User: How can an antibody grip a surface where greasy side chains and a glycine-rich loop lie beside lysines and a run of acidic residues? The target is a PTS EIIA type-4 domain-containing protein from Bacillaceae, and the binder is an Fv.

Target: MINILVVTHGKMAEGIIHSAKMFTSEADNVEFLCLMEDMGQDELSDLMNEKMKGLSNEEQFLIFCDIIGGTPFKISSKFSFNNDNVSVFYGVNLPILVHAILTRDGKCLSSLTSELVEVSHDSLGLSDI

Starting Fv: VH: EVQLVESGGGLVQPGRSLRLSCTASGFTFSDYDMSWVRQAPGKGLEWVAEIKMKGNKPHTEYAESVKGRFTISRDDSKSIVYLQMNSLRTEDTALYYCTRVVDELIPSTAVIVSYMDVWGKGTTVTVSS VL: DIQMTQSPSSVSASVGDRVTITCRASISVFIFLNWYQQKPGKAPKLLIYAASYLQSGVPSRFSGSGSGTDFTLTISSLQPEDFASYFCQQNLMFPLTFGGGTKVEME

Here is the predicted structure of the unmutated complex.
Amino acid sequence: MINILVVTHGKMAEGIIHSAKMFTSEADNVEFLCLMEDMGQDELSDLMNEKMKGLSNEEQFLIFCDIIGGTPFKISSKFSFNNDNVSVFYGVNLPILVHAILTRDGKCLSSLTSELVEVSHDSLGLSDI
Amino acid sequence: EVQLVESGGGLVQPGRSLRLSCTASGFTFSDYDMSWVRQAPGKGLEWVAEIKMKGNKPHTEYAESVKGRFTISRDDSKSIVYLQMNSLRTEDTALYYCTRVVDELIPSTAVIVSYMDVWGKGTTVTVSS
Amino acid sequence: DIQMTQSPSSVSASVGDRVTITCRASISVFIFLNWYQQKPGKAPKLLIYAASYLQSGVPSRFSGSGSGTDFTLTISSLQPEDFASYFCQQNLMFPLTFGGGTKVEME
């Protein structure tokens, strides 16, 4: 199973997972980290290590980030660079997150991420009606 | 006039400690991330550490070669960034630059880019037996 | 870590020459690449950020291009003050890494 971790500036990560749960009862191995102004002594990279260390190293991880180039993205990208079983998807939105949760079973990371890129082209638009 | 002035360098034996200081002037210090970059004699540039602008305990990142030995910190009331260097090694010998980091959201692409727009003159650290 | 490979390591040129410096990243860094100039005995100075954006106060003879893995810094007509070392730097992921530098020196 592909583990999902959402990492964003502020509470977006928590909120988008809360919203995604309105469309699925599947919640296992879907977690979040929020980069907050007052995160105490822990740094985001240390928190990510803890989240990934508590799971099997043989498991696959898909990390969703908000903005390409931001701190969540940069730190997540380091994990993907060092681990072939970790992928990063930036610009997350509710349809993409829900799609990943519902369809990750039986897929490898490369298959799921290719599908998400394809679906993402239709996940945002201006209503012409 | 925007300025960064480093101090605290010197000659020390391996295993000892030094604390570098960088005093900022001419801008609103609390609005900027800060970093340290070093340059060994006759060598290129090496990023050392970065500290974010936010909070009582701002987020920090370190190069692997210094992680656990160096600590970056800031005092916004004095407009100073510090680099505490413990367990110094001969390979830490370098000119240490303090830099101001800009994070800019590019409007046309919604991409965050980062760059070091102001550099100090550096302070020399020599670690020798 | 992302390796940044600059070429050439040095170039001999005359005032008025067009000088081209390349930087190659070991993986795609998108547009997250900066260029810095360092004159002998001086601190580095930002020239270009995000591959192609010219920093305020930098002469228009400097330009940057590229995305992904291959990037170019161009000086269209070399001036006496441009004899210096030039460094690229990726900003895609930590640790941030610099290229090895290119020294532009008088022929």

Expert: It has to cover the nonpolar parts without burying charges or backbone groups that lack a partner. Every structure and binding outcome here is predicted by computation, and none is measured. Binder residues are called heavy or light, and numbering runs sequentially along each chain.

User: What does light F94L do?

Expert: Light F94, in CDR-L3, rests against target K74. The mutant ranks about level with the start, which remains the running best. Leucine only grazes target Q41 and K78. Light F30 gains contact with target F73 and light M93 with target K78, while heavy S114 loses its hydrogen bond to target K74. The changes may offset one another, and the ring seems dispensable.

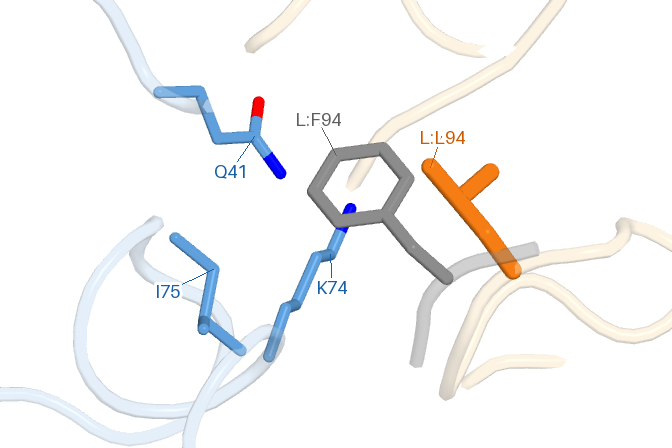
Light F94L near target Q41, K74 and I75, with the old side chain gray, the new one orange and target residues blue. Dashes in these pictures mark polar contacts in a single prediction; the description keeps to bonds found in a majority of the models.

User: And light L92P, in the same loop?

Expert: Light L92 packs against target F73. Computed binding goes down with proline, so leucine stays. The mutant has no reliably placed complex to inspect, but proline plausibly both shortens the reach toward that ring and constrains the loop's backbone.

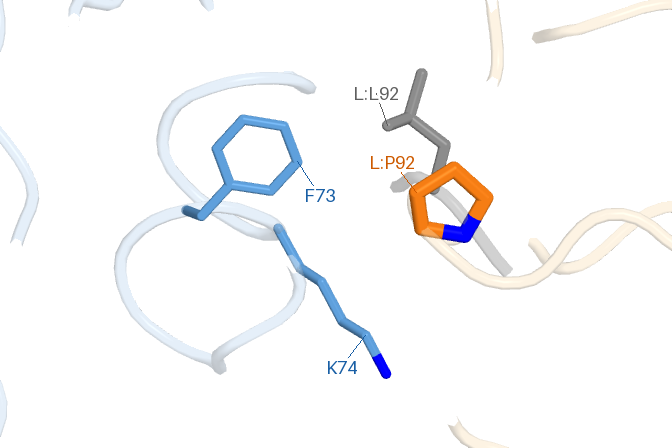
Light L92P with target F73 and K74.

User: How does heavy P58R fare?

Expert: Heavy P58, in CDR-H2, has no consistent contact with the target. The modelled interaction is essentially unchanged, and the edit is set aside. The arginine forms a backbone-to-backbone hydrogen bond with target G40, and light M93 reaches target K78, but light F94 leaves target K74. The new bond makes no use of arginine's charge, so the side chain may add little.

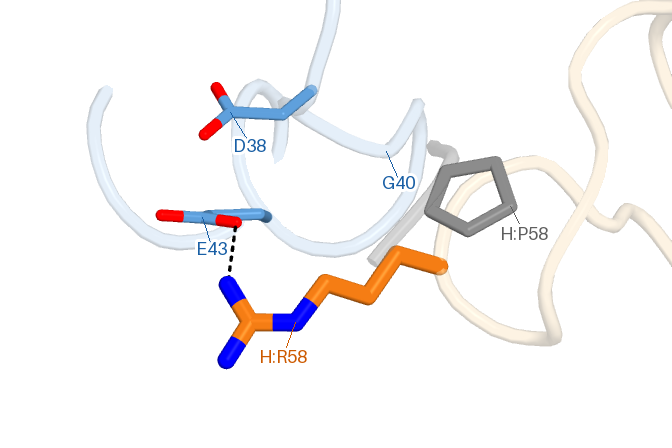
Heavy P58R with target D38, G40 and E43.

User: What about heavy G55D?

Expert: Heavy G55, also in CDR-H2, just brushes target E37. The calculation has no real preference, so glycine stays. Aspartate brushes the same residue. Heavy K52 now meets target Q41, and heavy H59 packs against and hydrogen-bonds to target D42, while light F94 loses target K74. Heavy position 55 is probably too peripheral for the neighboring acids to repel much.

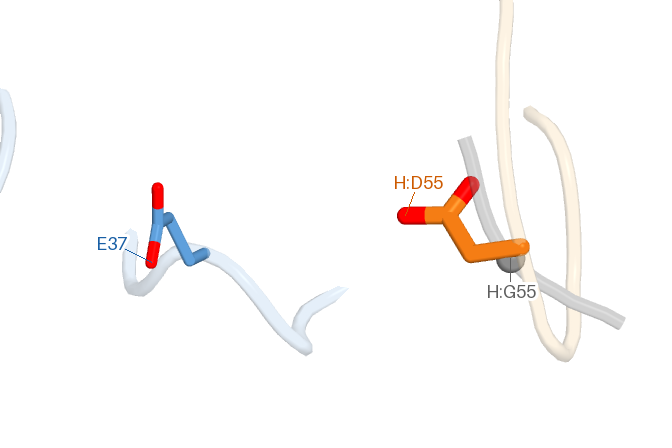
Heavy G55D near target E37, with the old binder laid onto the new pose.

User: Suppose heavy H59N is combined with light M93E.

Expert: Heavy H59, in CDR-H2, lightly touches target L44, S45, T71 and I75, and light M93, in CDR-L3, lies against target S77 and F81. This mutant is a poorer predicted binder and is dropped. Its placement on the target is uncertain. A charge beside the ring of target F81 could be costly, but neither edit can be blamed alone.

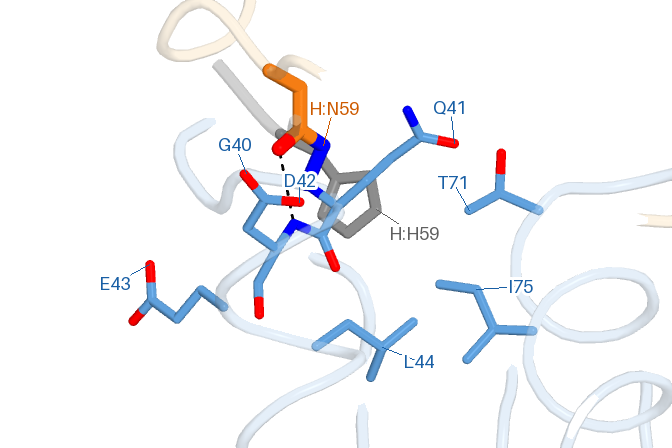
Heavy H59N with target residues including Q41, D42, L44, T71 and I75.

User: What happens with light F32W/F94P?

Expert: Light F32, in CDR-L1, covers target I68 and G69, while light F94 leans on target K74. The pair is disfavored by the calculation, leaving the start as the running best. No dependable binding geometry emerges. Tryptophan might crowd the target loop, or proline might distort CDR-L3, and the two effects cannot be separated.

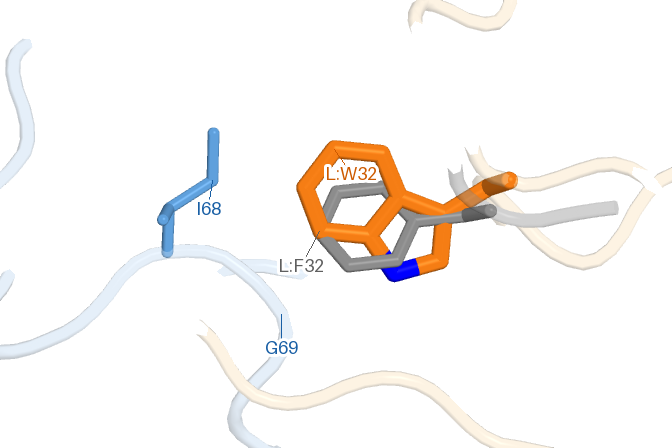
Light F32W with target I68 and G69.

User: And heavy G55M/I112T?

Expert: Heavy G55 skims target E37. Heavy I112, in CDR-H3, packs against target I67, G69 and G70, and its backbone hydrogen-bonds to that of target I68. The mutant ranks lower, and neither edit is kept. The prediction cannot place it with confidence. Threonine may be too short to cover the target glycines, though losing the flexibility of heavy G55 could also matter.

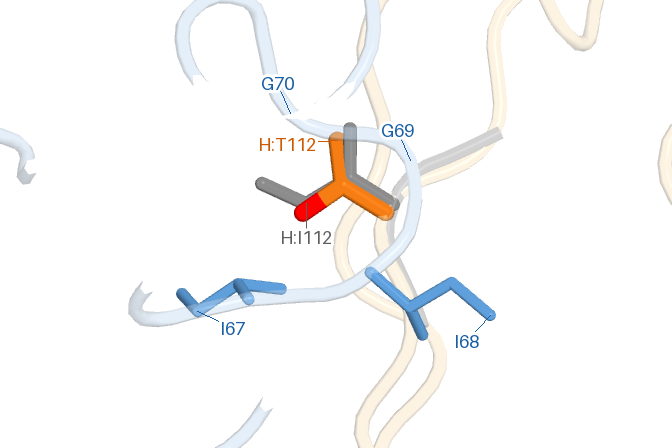
Heavy I112T with target I67, I68, G69 and G70.

User: What does heavy I112Q do by itself?

Expert: It replaces the same isoleucine, lying along target I67 to G70. The modelled interaction gets stronger, and this mutant becomes the running best. Glutamine keeps the backbone bond to target I68 and covers both glycines, while heavy L105 takes over the packing on target I67. Light F30 gains target F73, and light N91 gains a backbone hydrogen bond to target K74, which loses its contacts with heavy S114 and light F94. A longer side chain without branching near the backbone may fit this loop better than isoleucine or threonine.

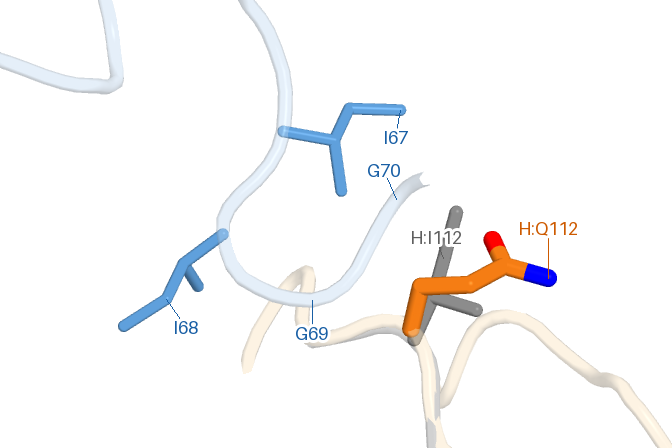
Heavy I112Q with target I67, I68, G69 and G70.

User: On that background, what about light F94T?

Expert: In the running best, light F94 makes a backbone hydrogen bond to target K78. Computed binding goes up, and the edit is carried forward. Threonine keeps that bond and also hydrogen-bonds to the lysine through its side chain. Its hydroxyl is the likely advantage, since neither phenylalanine nor leucine offers one.

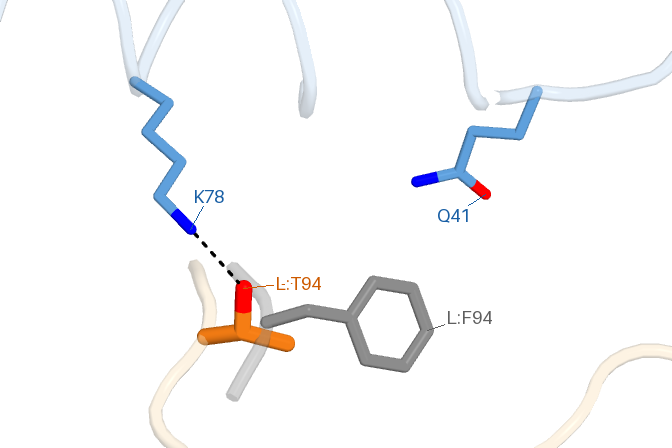
Light F94T with target Q41 and K78.

User: How does heavy A110P compare?

Expert: Heavy A110, in CDR-H3, makes only glancing contact with target I67. Proline is favored by the calculation and joins the running best. It merely grazes target I67 and I68, so contacts do not explain the gain. It may stiffen the loop in a shape suited to the target.

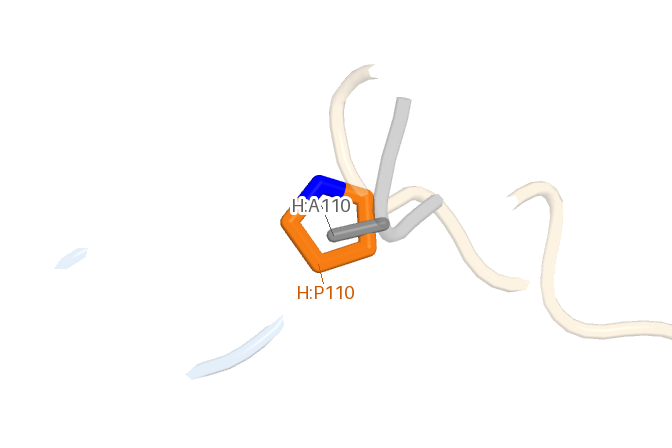
Heavy A110P, with no target residue close enough to be drawn.

User: What comes of light F30D/T94V?

Expert: Light F30, in CDR-L1, sits against target I68 and F73, and light T94 hydrogen-bonds to target K78. This mutant is a far poorer predicted binder and is discarded. Aspartate hardly reaches target I68, and valine keeps only the backbone bond. Heavy E61, in the framework, loses a salt bridge to target K78 and lies near the like-charged target D42, while heavy L105 comes off target I67. Putting a charge at a nonpolar patch and removing the hydroxyl could both contribute.

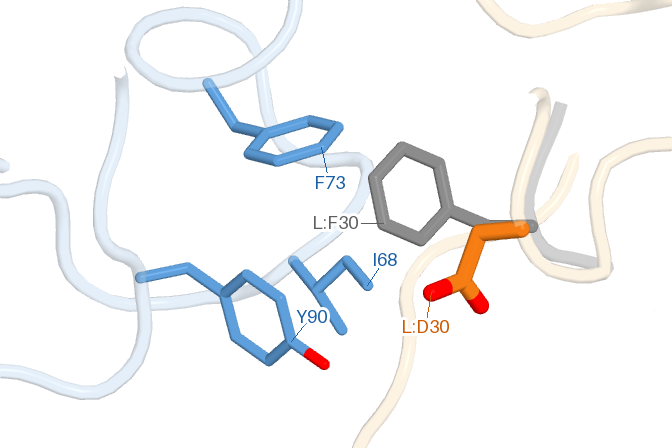
Light F30D with target I68, F73 and Y90.

User: And heavy P58I together with light N91E?

Expert: Heavy P58 still lacks a stable contact, and light N91, in CDR-L3, has its backbone hydrogen bond to target K74. The mutant ranks higher, so both edits enter the running best. Glutamate retains the bond and adds a salt bridge to that lysine, while isoleucine just brushes target D42. Heavy K54 gains hydrogen bonds to the backbone of target M36 and M39, heavy K57 settles on target G40, and heavy L105 loses its packing on target I67. The charge pair is a plausible cause, but so is an adjustment of CDR-H2, and neither edit is isolated.

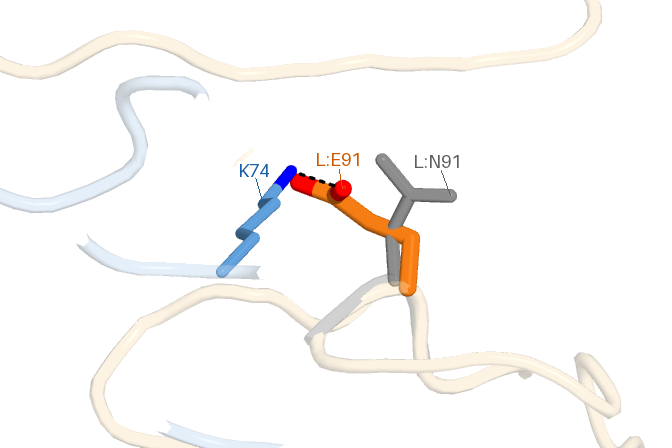
Light N91E with target K74.

User: What if light E91D shortens that acid?

Expert: Light E91 holds target K74 by both backbone bond and salt bridge. Computed binding holds about steady, and glutamate is retained. Aspartate preserves both links, although heavy K54 loses its bond to target M36 and light F32 its contact with target K74. Either length of acid seems able to serve the lysine.

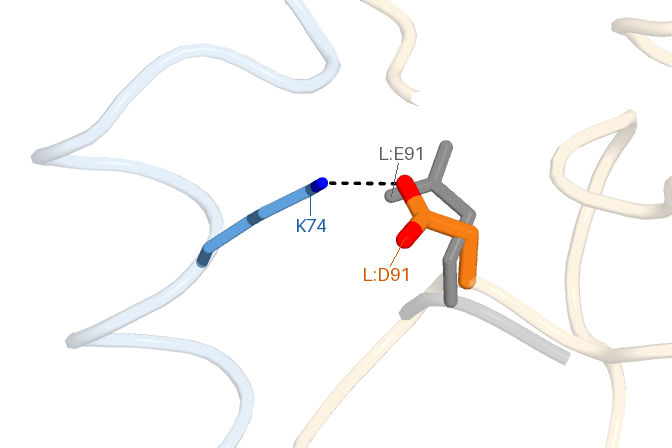
Light E91D with target K74.

User: What is the effect of heavy L105D?

Expert: Heavy L105, in CDR-H3, now only skims target I67. The modelled interaction gets much weaker, so leucine stays. Aspartate finds no lasting contact, heavy K54 loses its bonds to target M36 and M39, and heavy H59 loses a hydrogen bond to target Q41. So faint an original contact does not explain so large a drop. Leucine may support the shape of the binding loops, or a charge may be poorly tolerated near target I67.

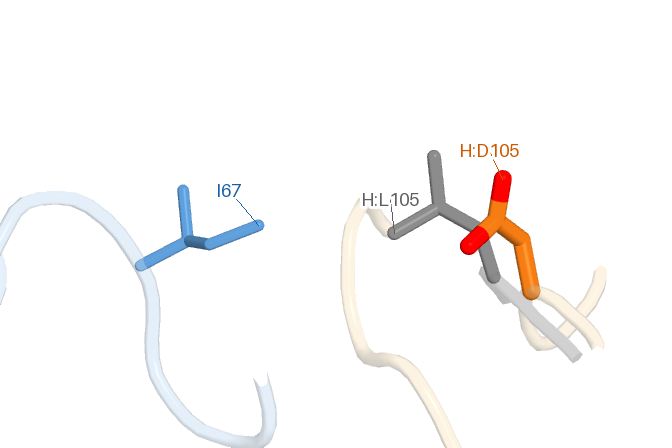
Heavy L105D with target I67.

User: And light F30G?

Expert: Light F30 spans target I68 and F73. The calculation disfavors glycine, and the running best stands. Steady contact at this position disappears, as do the bonds from heavy K54 to target M36 and M39. This single edit suggests that the ring's nonpolar coverage matters, consistent with the mutant carrying aspartate here.

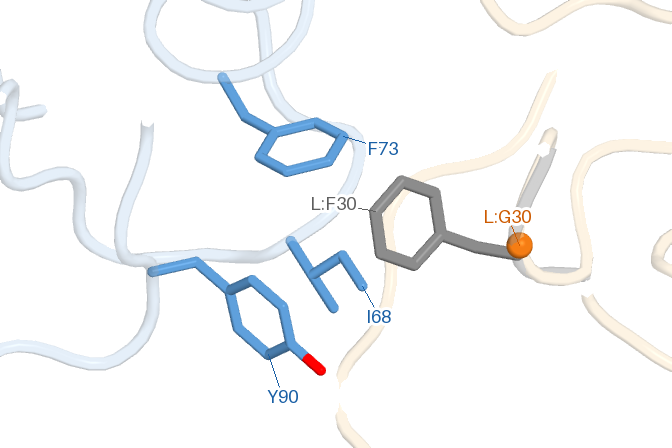
Light F30G with target I68, F73 and Y90.

User: Which design ranks highest overall?

Expert: The one carrying heavy P58I/A110P/I112Q and light N91E/F94T. It is a far better predicted binder than the start, and its interface is modelled with confidence.

Its sequence: VH: EVQLVESGGGLVQPGRSLRLSCTASGFTFSDYDMSWVRQAPGKGLEWVAEIKMKGNKIHTEYAESVKGRFTISRDDSKSIVYLQMNSLRTEDTALYYCTRVVDELIPSTPVQVSYMDVWGKGTTVTVSS VL: DIQMTQSPSSVSASVGDRVTITCRASISVFIFLNWYQQKPGKAPKLLIYAASYLQSGVPSRFSGSGSGTDFTLTISSLQPEDFASYFCQQELMTPLTFGGGTKVEME

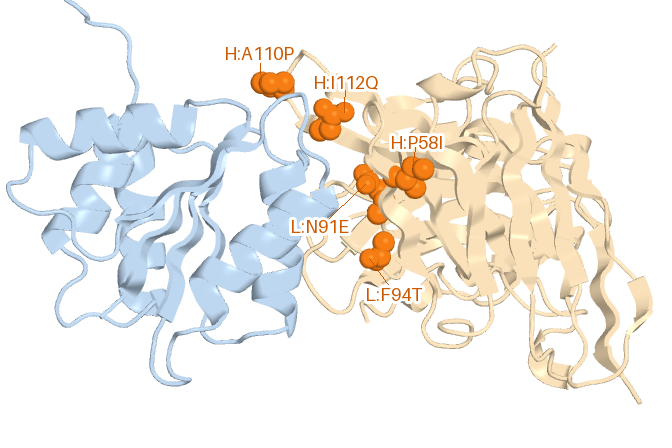
The whole final complex, with the target pale blue, the binder pale orange and side chains that differ from the start as orange spheres.

User: So what does this target want from a binder?

Expert: The predictions favor nonpolar cover for its nonpolar patches. Light F30 and F32 lie over target I68 and F73, flanked by heavy V111 and light L92, while light I27 and M93 cover target F81. Along the target's glycine loop they favor glutamine at heavy 112, bonded through its backbone to target I68, with proline nearby at heavy 110.

The target's charges get polar partners in the favored model: an acid at light 91 for target K74, and threonine at light 94 plus heavy E61 for target K78. In CDR-H2, heavy K54 bonds to the backbone of target M36 and M39, heavy K57 pairs with target E43, and heavy H59 engages target Q41 and D42.

The predictions argue against an acid at heavy 105, proline at light 92 and stripping the side chain from light 30. Acids at light 30 or 93, tryptophan at light 32 and threonine at heavy 112 are also suspect, though each appears only alongside another edit.